Substitutions in a minibinder against a CDI immunity protein

The binder covers a largely acidic surface of a CDI immunity protein domain-containing protein from Gammaproteobacteria, where a glycine-rich stretch is flanked by helices and loops bearing charged and aromatic side chains. All structures and binding effects described here are computed, not measured.

Target sequence: MELETVINHIFSYNFPTDEVLVRFANERHGFGGDDGCYGVTYPSDLDAYEREVEQQFIPEGSVEIYCSAYTDKDIIIPEKQYLAALKKYLESTGQYELAGRLKTPEADPSY

Starting binder, 85 residues: DSSSSSSSKSSRSKKEKEEESEKESRFALRRGRLKKRIKKYKKLMIKALAAMKSGGGSYKEFLAIYRILFAIYMHYLIKYLAANQ

The two are predicted to dock like this:
């Protein structure tokens, strides 16, 4: 199972919209769809119970990917890798303006 | 009626549609996470019950584990039910 394939499949649901995908990525917030069958979780999306009682952990600078079409397992990847995949997806679908709005580590030296 | 009319009507607005999509997608993430946790702890509770029934000797230990799992399960179930209101 290739990671890029899983991530592209999540984007292919077209929910949330591409504009919202970019805004959420720039704000470092996660998203979900299809009643939770897929999504991306940033560390800030975990609540205190998840972190402290259940001891869930997503490293800063990483995101957790989930897509039930491929697996019931959560996959943690570097945010840089997620953002590169999103930019590539937007460009491959002709969304060059949105791809340009995406804040990536290469475009933002303060990363 | 051309660009300004389309701006006001379809803009019910582009900003409002984006805000609704943002809320719905964040809600879907939260609901999906809660559902996954509920399912996980239900399966773990079933395994703990099976261990108690096997007569393998550690009944008290598995009962303590079951109680912990039940508390976590109930936490997520209550949050899930509250989120649907």
């Amino acid at each position: 199972m290739e990671l890029e394939t899983v991530i592209n499949h999540i984007f292919s649901y077209n929910f949330p919209t591409d504009e919202v995908l970019v805004r959420f990525a720039n704000e470092r917030h996660g998203f979900g769809g299809d009643d939770g069958c897929y999504g991306v979780t940033y560390p800030s999306d975990l609540d205190a119970y998840e972190r402290e009682v259940e001891q869930q952990f997503i490293p800063e600078g990483s995101v957790e990917i989930y897509c039930s079409a491929y697996t019931d397992k959560d996959i943690i990847i570097p945010e840089k890798q997620y953002l590169a995949a999103l930019k590539k997806y937007l460009e491959s679908t002709g969304q060059y303006e949105l791809a340009g709005r995406l804040k990536t580590p290469e475009a933002d030296p303060s990363y | 009626d051309s660009s300004s009319s389309s701006s006001s009507k379809s803009s019910r607005s582009k900003k409002e549609k984006e805000e609704e999509s943002e809320k719905e997608s964040r809600f879907a993430l939260r609901r999906g996470r809660l559902k996954k946790r509920i399912k996980k702890y239900k399966k773990l509770m079933i395994k703990a019950l099976a261990a108690m029934k096997s007569g393998g000797g550690s009944y008290k230990e598995f009962l303590a584990i079951y109680r912990i799992l039940f508390a976590i399960y109930m936490h997520y179930l209550i949050k899930y039910l509250a989120a649907n209101q």

The binder's second helix makes most of the contacts, running from target Phe15, Arg23 and Phe24 across the glycine-rich stretch to Glu50, Glu54 and Asp74. Its third helix meets the target around Asp47, Tyr49 and Glu54. Each candidate is made from the incumbent, the best design so far, and compared with it.

1. R37Y leaves predicted binding about the same. Binder Arg37 forms a salt bridge with target Glu54, whereas tyrosine lies against Glu50 and Glu54 and hydrogen-bonds to Glu50 and Gln56. The new contacts may simply offset the lost charge pair. The starting design remains the incumbent.

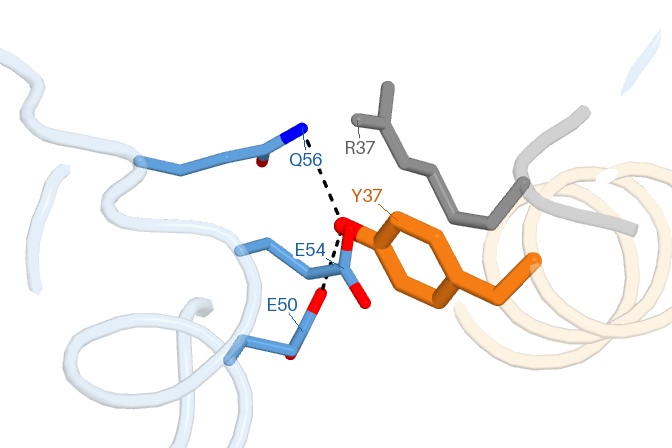
R37Y, with the old side chain gray, the new one orange, and target Glu50, Glu54 and Gln56 blue. These views use one predicted model apiece and draw its polar contacts as dashes; the text follows the consensus of the predictions, so the two can differ.

2. With K40R, expected affinity is essentially unchanged. Binder Lys40 only grazes target Glu54, while arginine makes a salt bridge with Asp74. That aspartate already pairs with binder Lys36, so a second partner may add little. Lys40 stays.

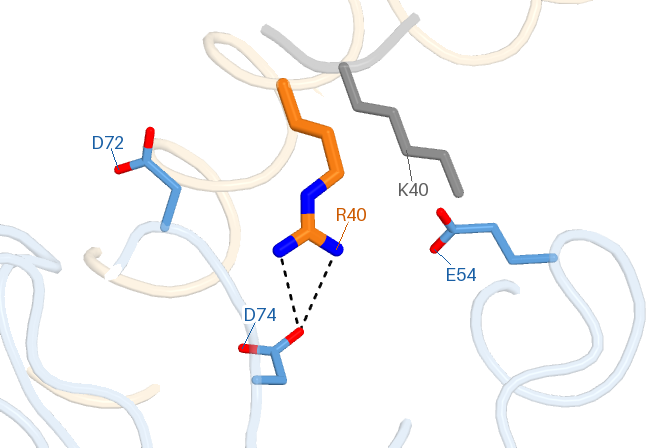
K40R beside target Glu54, Asp72 and Asp74.

3. A28L makes no appreciable difference to predicted binding. Binder Ala28 rests on target Gly32 and Gly33, and the larger leucine leans on Phe15 instead. One packing contact seems to replace another, and alanine is retained.

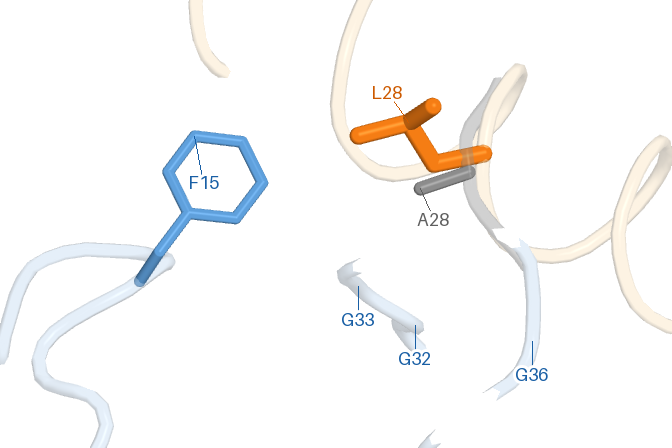
A28L with target Phe15, Gly32 and Gly33.

4. The R26K candidate is predicted to bind about as well as the incumbent. Binder Arg26 lies against target Phe24 and His29, and lysine keeps only the Phe24 contact. Another long, positive side chain appears adequate here, but it is not adopted.

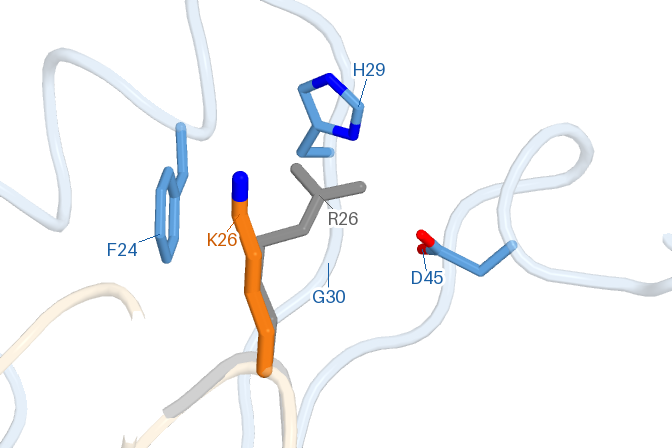
R26K near target Phe24 and His29.

5. E24D is neutral for expected affinity. Binder Glu24 touches target Phe15, as does the shorter aspartate. With charge and contact both preserved, side-chain length seems to matter little, and Glu24 stays.

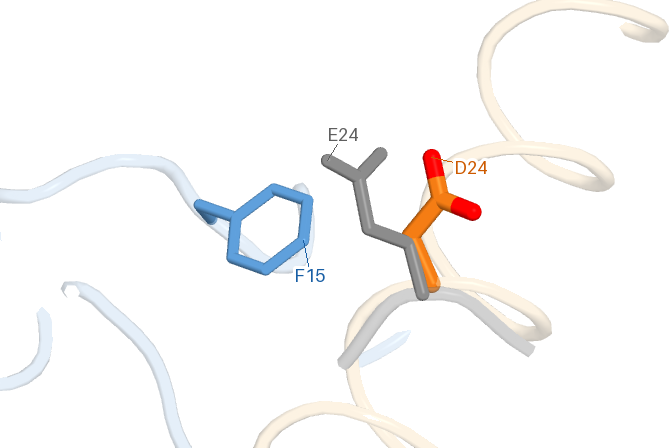
E24D next to target Phe15.

6. After K14Y, predicted binding holds level. Binder Lys14, early in the second helix, has no persistent target contact, while tyrosine packs against target Glu19 and hydrogen-bonds to it. This peripheral contact may be too exposed to count for much. The incumbent stands.

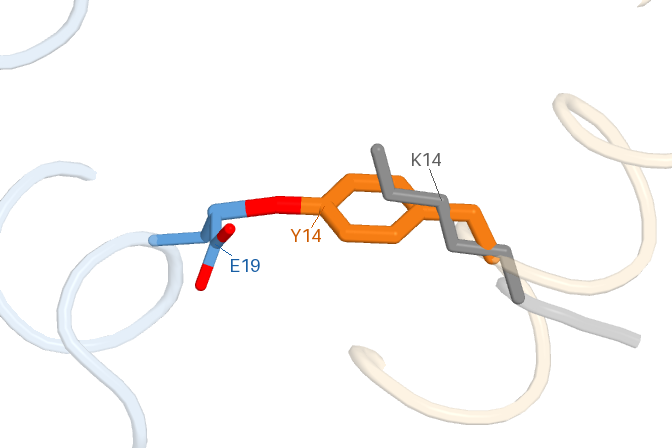
K14Y beside target Glu19.

7. K14Q has no clear effect on modelled affinity. Neither lysine nor glutamine engages the target consistently from this binder position, which probably explains why the charge is dispensable. Lys14 is kept.

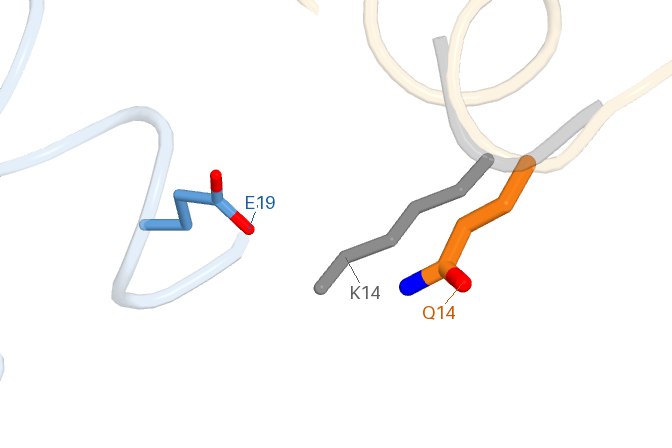
K14Q with target Glu19.

8. E22D is expected to enhance affinity. Binder Glu22 packs against target Val20, Arg23 and Phe24 and forms a salt bridge with Arg23. Aspartate, one methylene shorter, keeps the bridge and the Phe24 contact, and may hold the charge pair with less loss of flexibility. However, it sits near the like-charged target Glu27, and neighboring binder residues lose contact with Phe15 and Pro16, so the contacts alone do not explain the gain. This candidate becomes the incumbent.

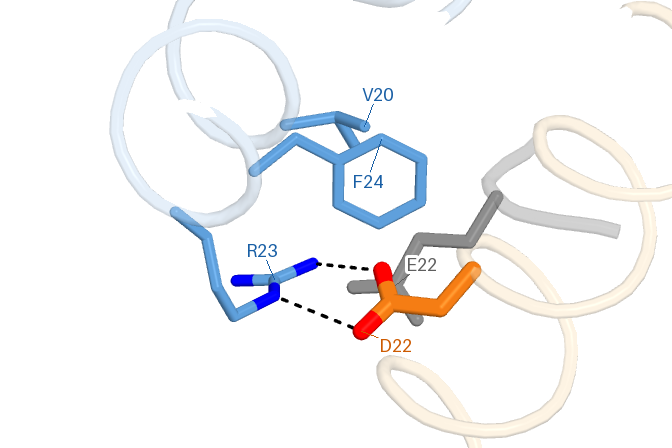
E22D with target Val20, Arg23 and Phe24.

9. With K36E, predicted binding is weaker. Binder Lys36 lies against target Gly36 and Tyr66 and pairs with Asp74. The glutamate candidate cannot be placed reliably on the target, so its contacts are unknown. A plausible cause is that reversing the charge turns attraction to Asp74 into repulsion. Lys36 stays.

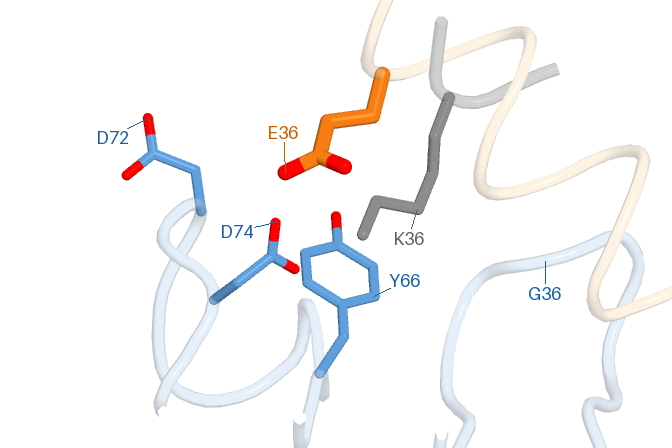
K36E near target Gly36, Tyr66 and Asp74.

10. R26F is expected to reduce affinity. In the incumbent, binder Arg26 rests on target Phe24. An aromatic ring could in principle do likewise, but no trustworthy bound arrangement emerges. Tentatively, the site prefers a flexible, positive side chain, given the nearby target Glu27 and the tolerance of lysine. Arginine is retained.

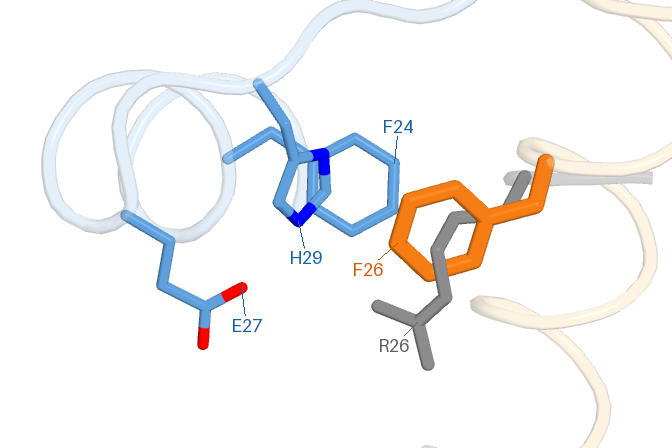
R26F beside target Phe24, Glu27 and His29.

11. With L29F, predicted binding is much stronger. Binder Leu29 sits at the center of the interface, on target Gly30, Phe31 and Asp45. Phenylalanine keeps those partners and also reaches His29 and Thr41. Glycine leaves the target backbone accessible, and a broad, flat ring probably covers it better than a branched side chain can. Elsewhere, binder Arg26 gains a hydrogen bond to target His29 and binder Ile72 meets target Val53, although binder Arg33 loses its packing against Thr41 and its hydrogen bond to Gln56. The new incumbent carries E22D+L29F.

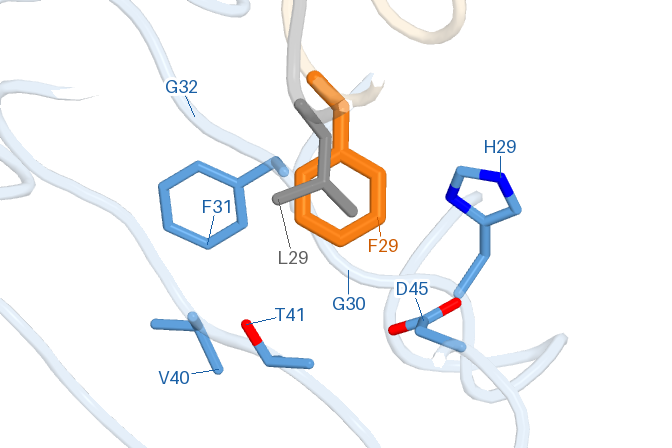
L29F among target His29, Gly30, Phe31, Thr41 and Asp45.

12. E18Q leaves expected affinity about where it is. Binder Glu18 now lies against target Arg23 and forms a salt bridge with it, while glutamine keeps only the packing. The bridge appears expendable, perhaps because binder Asp22 also pairs with that arginine. Glu18 remains.

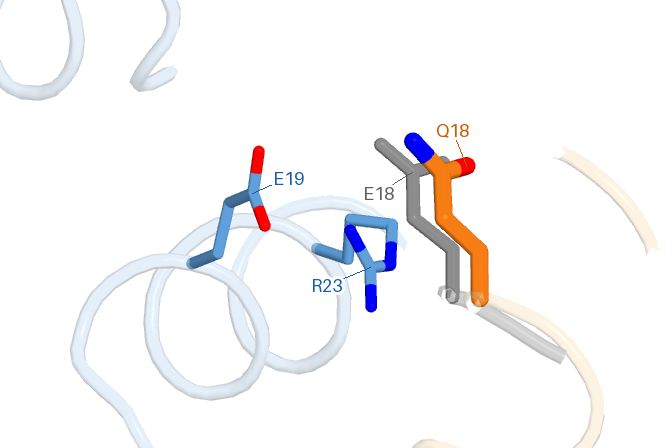
E18Q with target Glu19 and Arg23.

13. G32S yields similar predicted binding. Binder Gly32 only brushes target Asp35 and Gly36. Serine fits against target Gly32 and Gly33 and hydrogen-bonds to the Gly33 backbone. Binder Arg37 and Lys39 gain polar contacts, but binder Arg31 loses its salt bridge to target Asp35, so the changes may cancel. Serine is not carried forward.

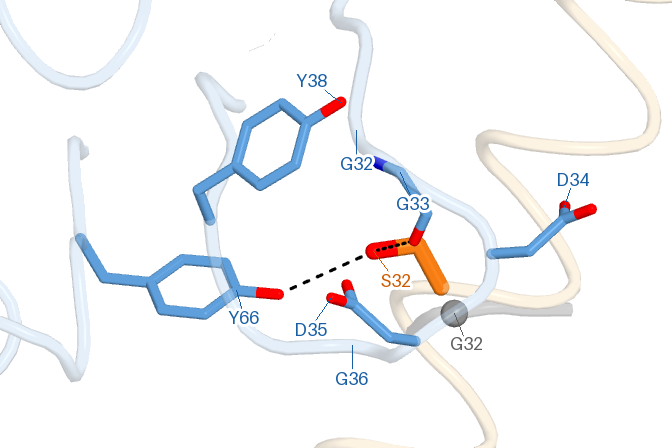
Binder G32S beside target Gly32, Gly33, Asp35 and Gly36.

14. For E18D, modelled affinity is on a par with the incumbent's. Like glutamate, aspartate packs and pairs with target Arg23. It also approaches the negative target Glu19, which gains a salt bridge to binder Lys14, possibly balancing the repulsion. The incumbent is unchanged.

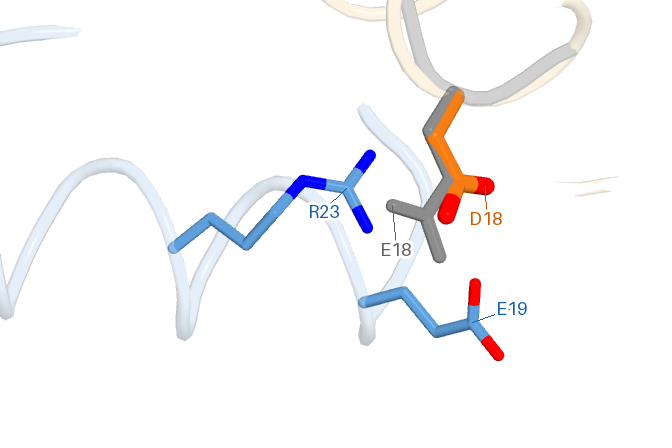
E18D near target Glu19 and Arg23.

15. A28E is expected neither to enhance nor to reduce affinity. Binder Ala28 contacts target Phe15 in this incumbent, and glutamate does too. As with leucine, there seems to be room for a larger side chain but little to gain from one. Ala28 stays.

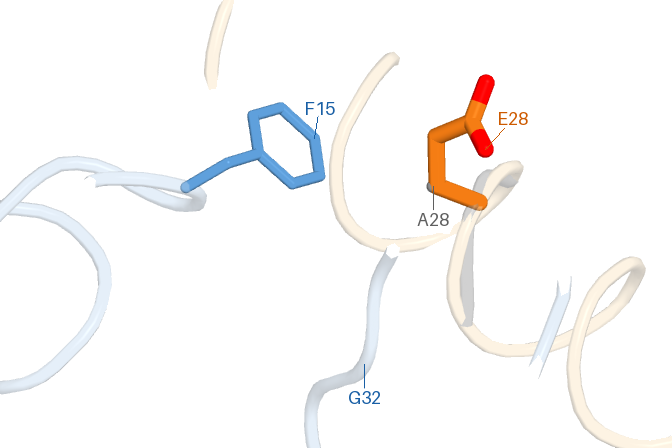
A28E with target Phe15 and Gly32.

16. F29Y brings no real change in predicted binding. Like binder Phe29, tyrosine covers target His29, Gly30, Phe31 and Asp45, and it adds hydrogen bonds to Thr41, Asp45 and the Val40 backbone. These may only repay the cost of taking the hydroxyl out of water, suggesting that the ring is what matters. Phe29 is kept.

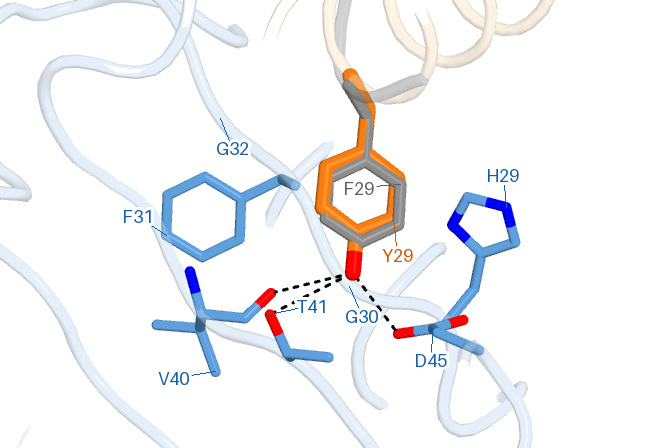
F29Y among target His29, Phe31, Val40, Thr41 and Asp45.

17. With R26P, predicted binding is much weaker. Binder Arg26 packs against target Phe24 and His29, hydrogen-bonds to His29 and pairs with Glu27, whereas proline holds no lasting contact. Binder Glu18 and Asp22 also lose packing, and binder Arg31 loses its bridge to target Asp35. Proline lacks the backbone hydrogen that a helix needs, so it probably distorts the second helix as well as removing a useful side chain. Arg26 stays.

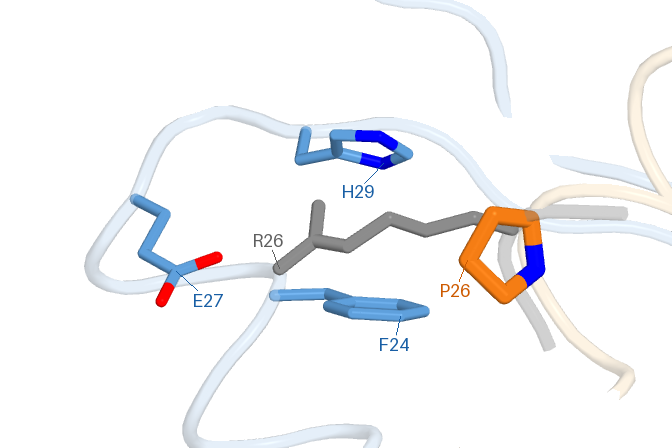
R26P beside target Phe24, Glu27 and His29.

The best design overall is E22D+L29F. Its predicted binding is much stronger than that of the start, and its interface is modelled with confidence.

Final sequence: DSSSSSSSKSSRSKKEKEEESDKESRFAFRRGRLKKRIKKYKKLMIKALAAMKSGGGSYKEFLAIYRILFAIYMHYLIKYLAANQ

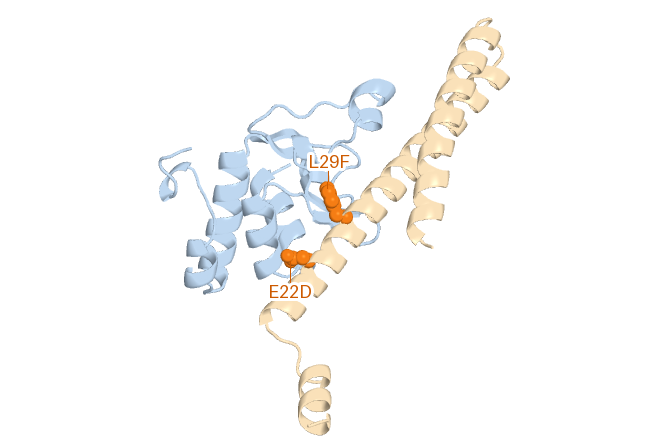
The final complex, with the target pale blue, the binder pale orange and the E22D+L29F side chains as orange spheres.

The predictions favor, above all, an aromatic ring at binder position 29, covering target His29, Gly30, Phe31 and Asp45, with phenylalanine and tyrosine serving about equally. At binder position 22 they prefer aspartate to glutamate as the partner for target Arg23. They also favor a long, positive side chain at position 26, beside target Phe24 and Glu27, and keeping Lys36 against target Tyr66 and Asp74.

In the final model, binder Arg31, Arg33, Arg37 and Lys79 pair with target Asp35, Glu50, Glu54 and Asp47, respectively, while binder Tyr41, Ile72, His75 and Tyr76 cover the target helix bearing Tyr49, Val53 and Glu54. Of these binder positions only 37 is varied, and it accepts tyrosine, so the needs of the others are inferred from contacts alone.

The substitutions tried at binder positions 14, 18, 24, 28, 32 and 40 hardly move predicted affinity, even when they add a hydrogen bond or salt bridge. The predictions argue against a negative charge at position 36, phenylalanine at position 26 and, most strongly, proline at that same position in the main binding helix.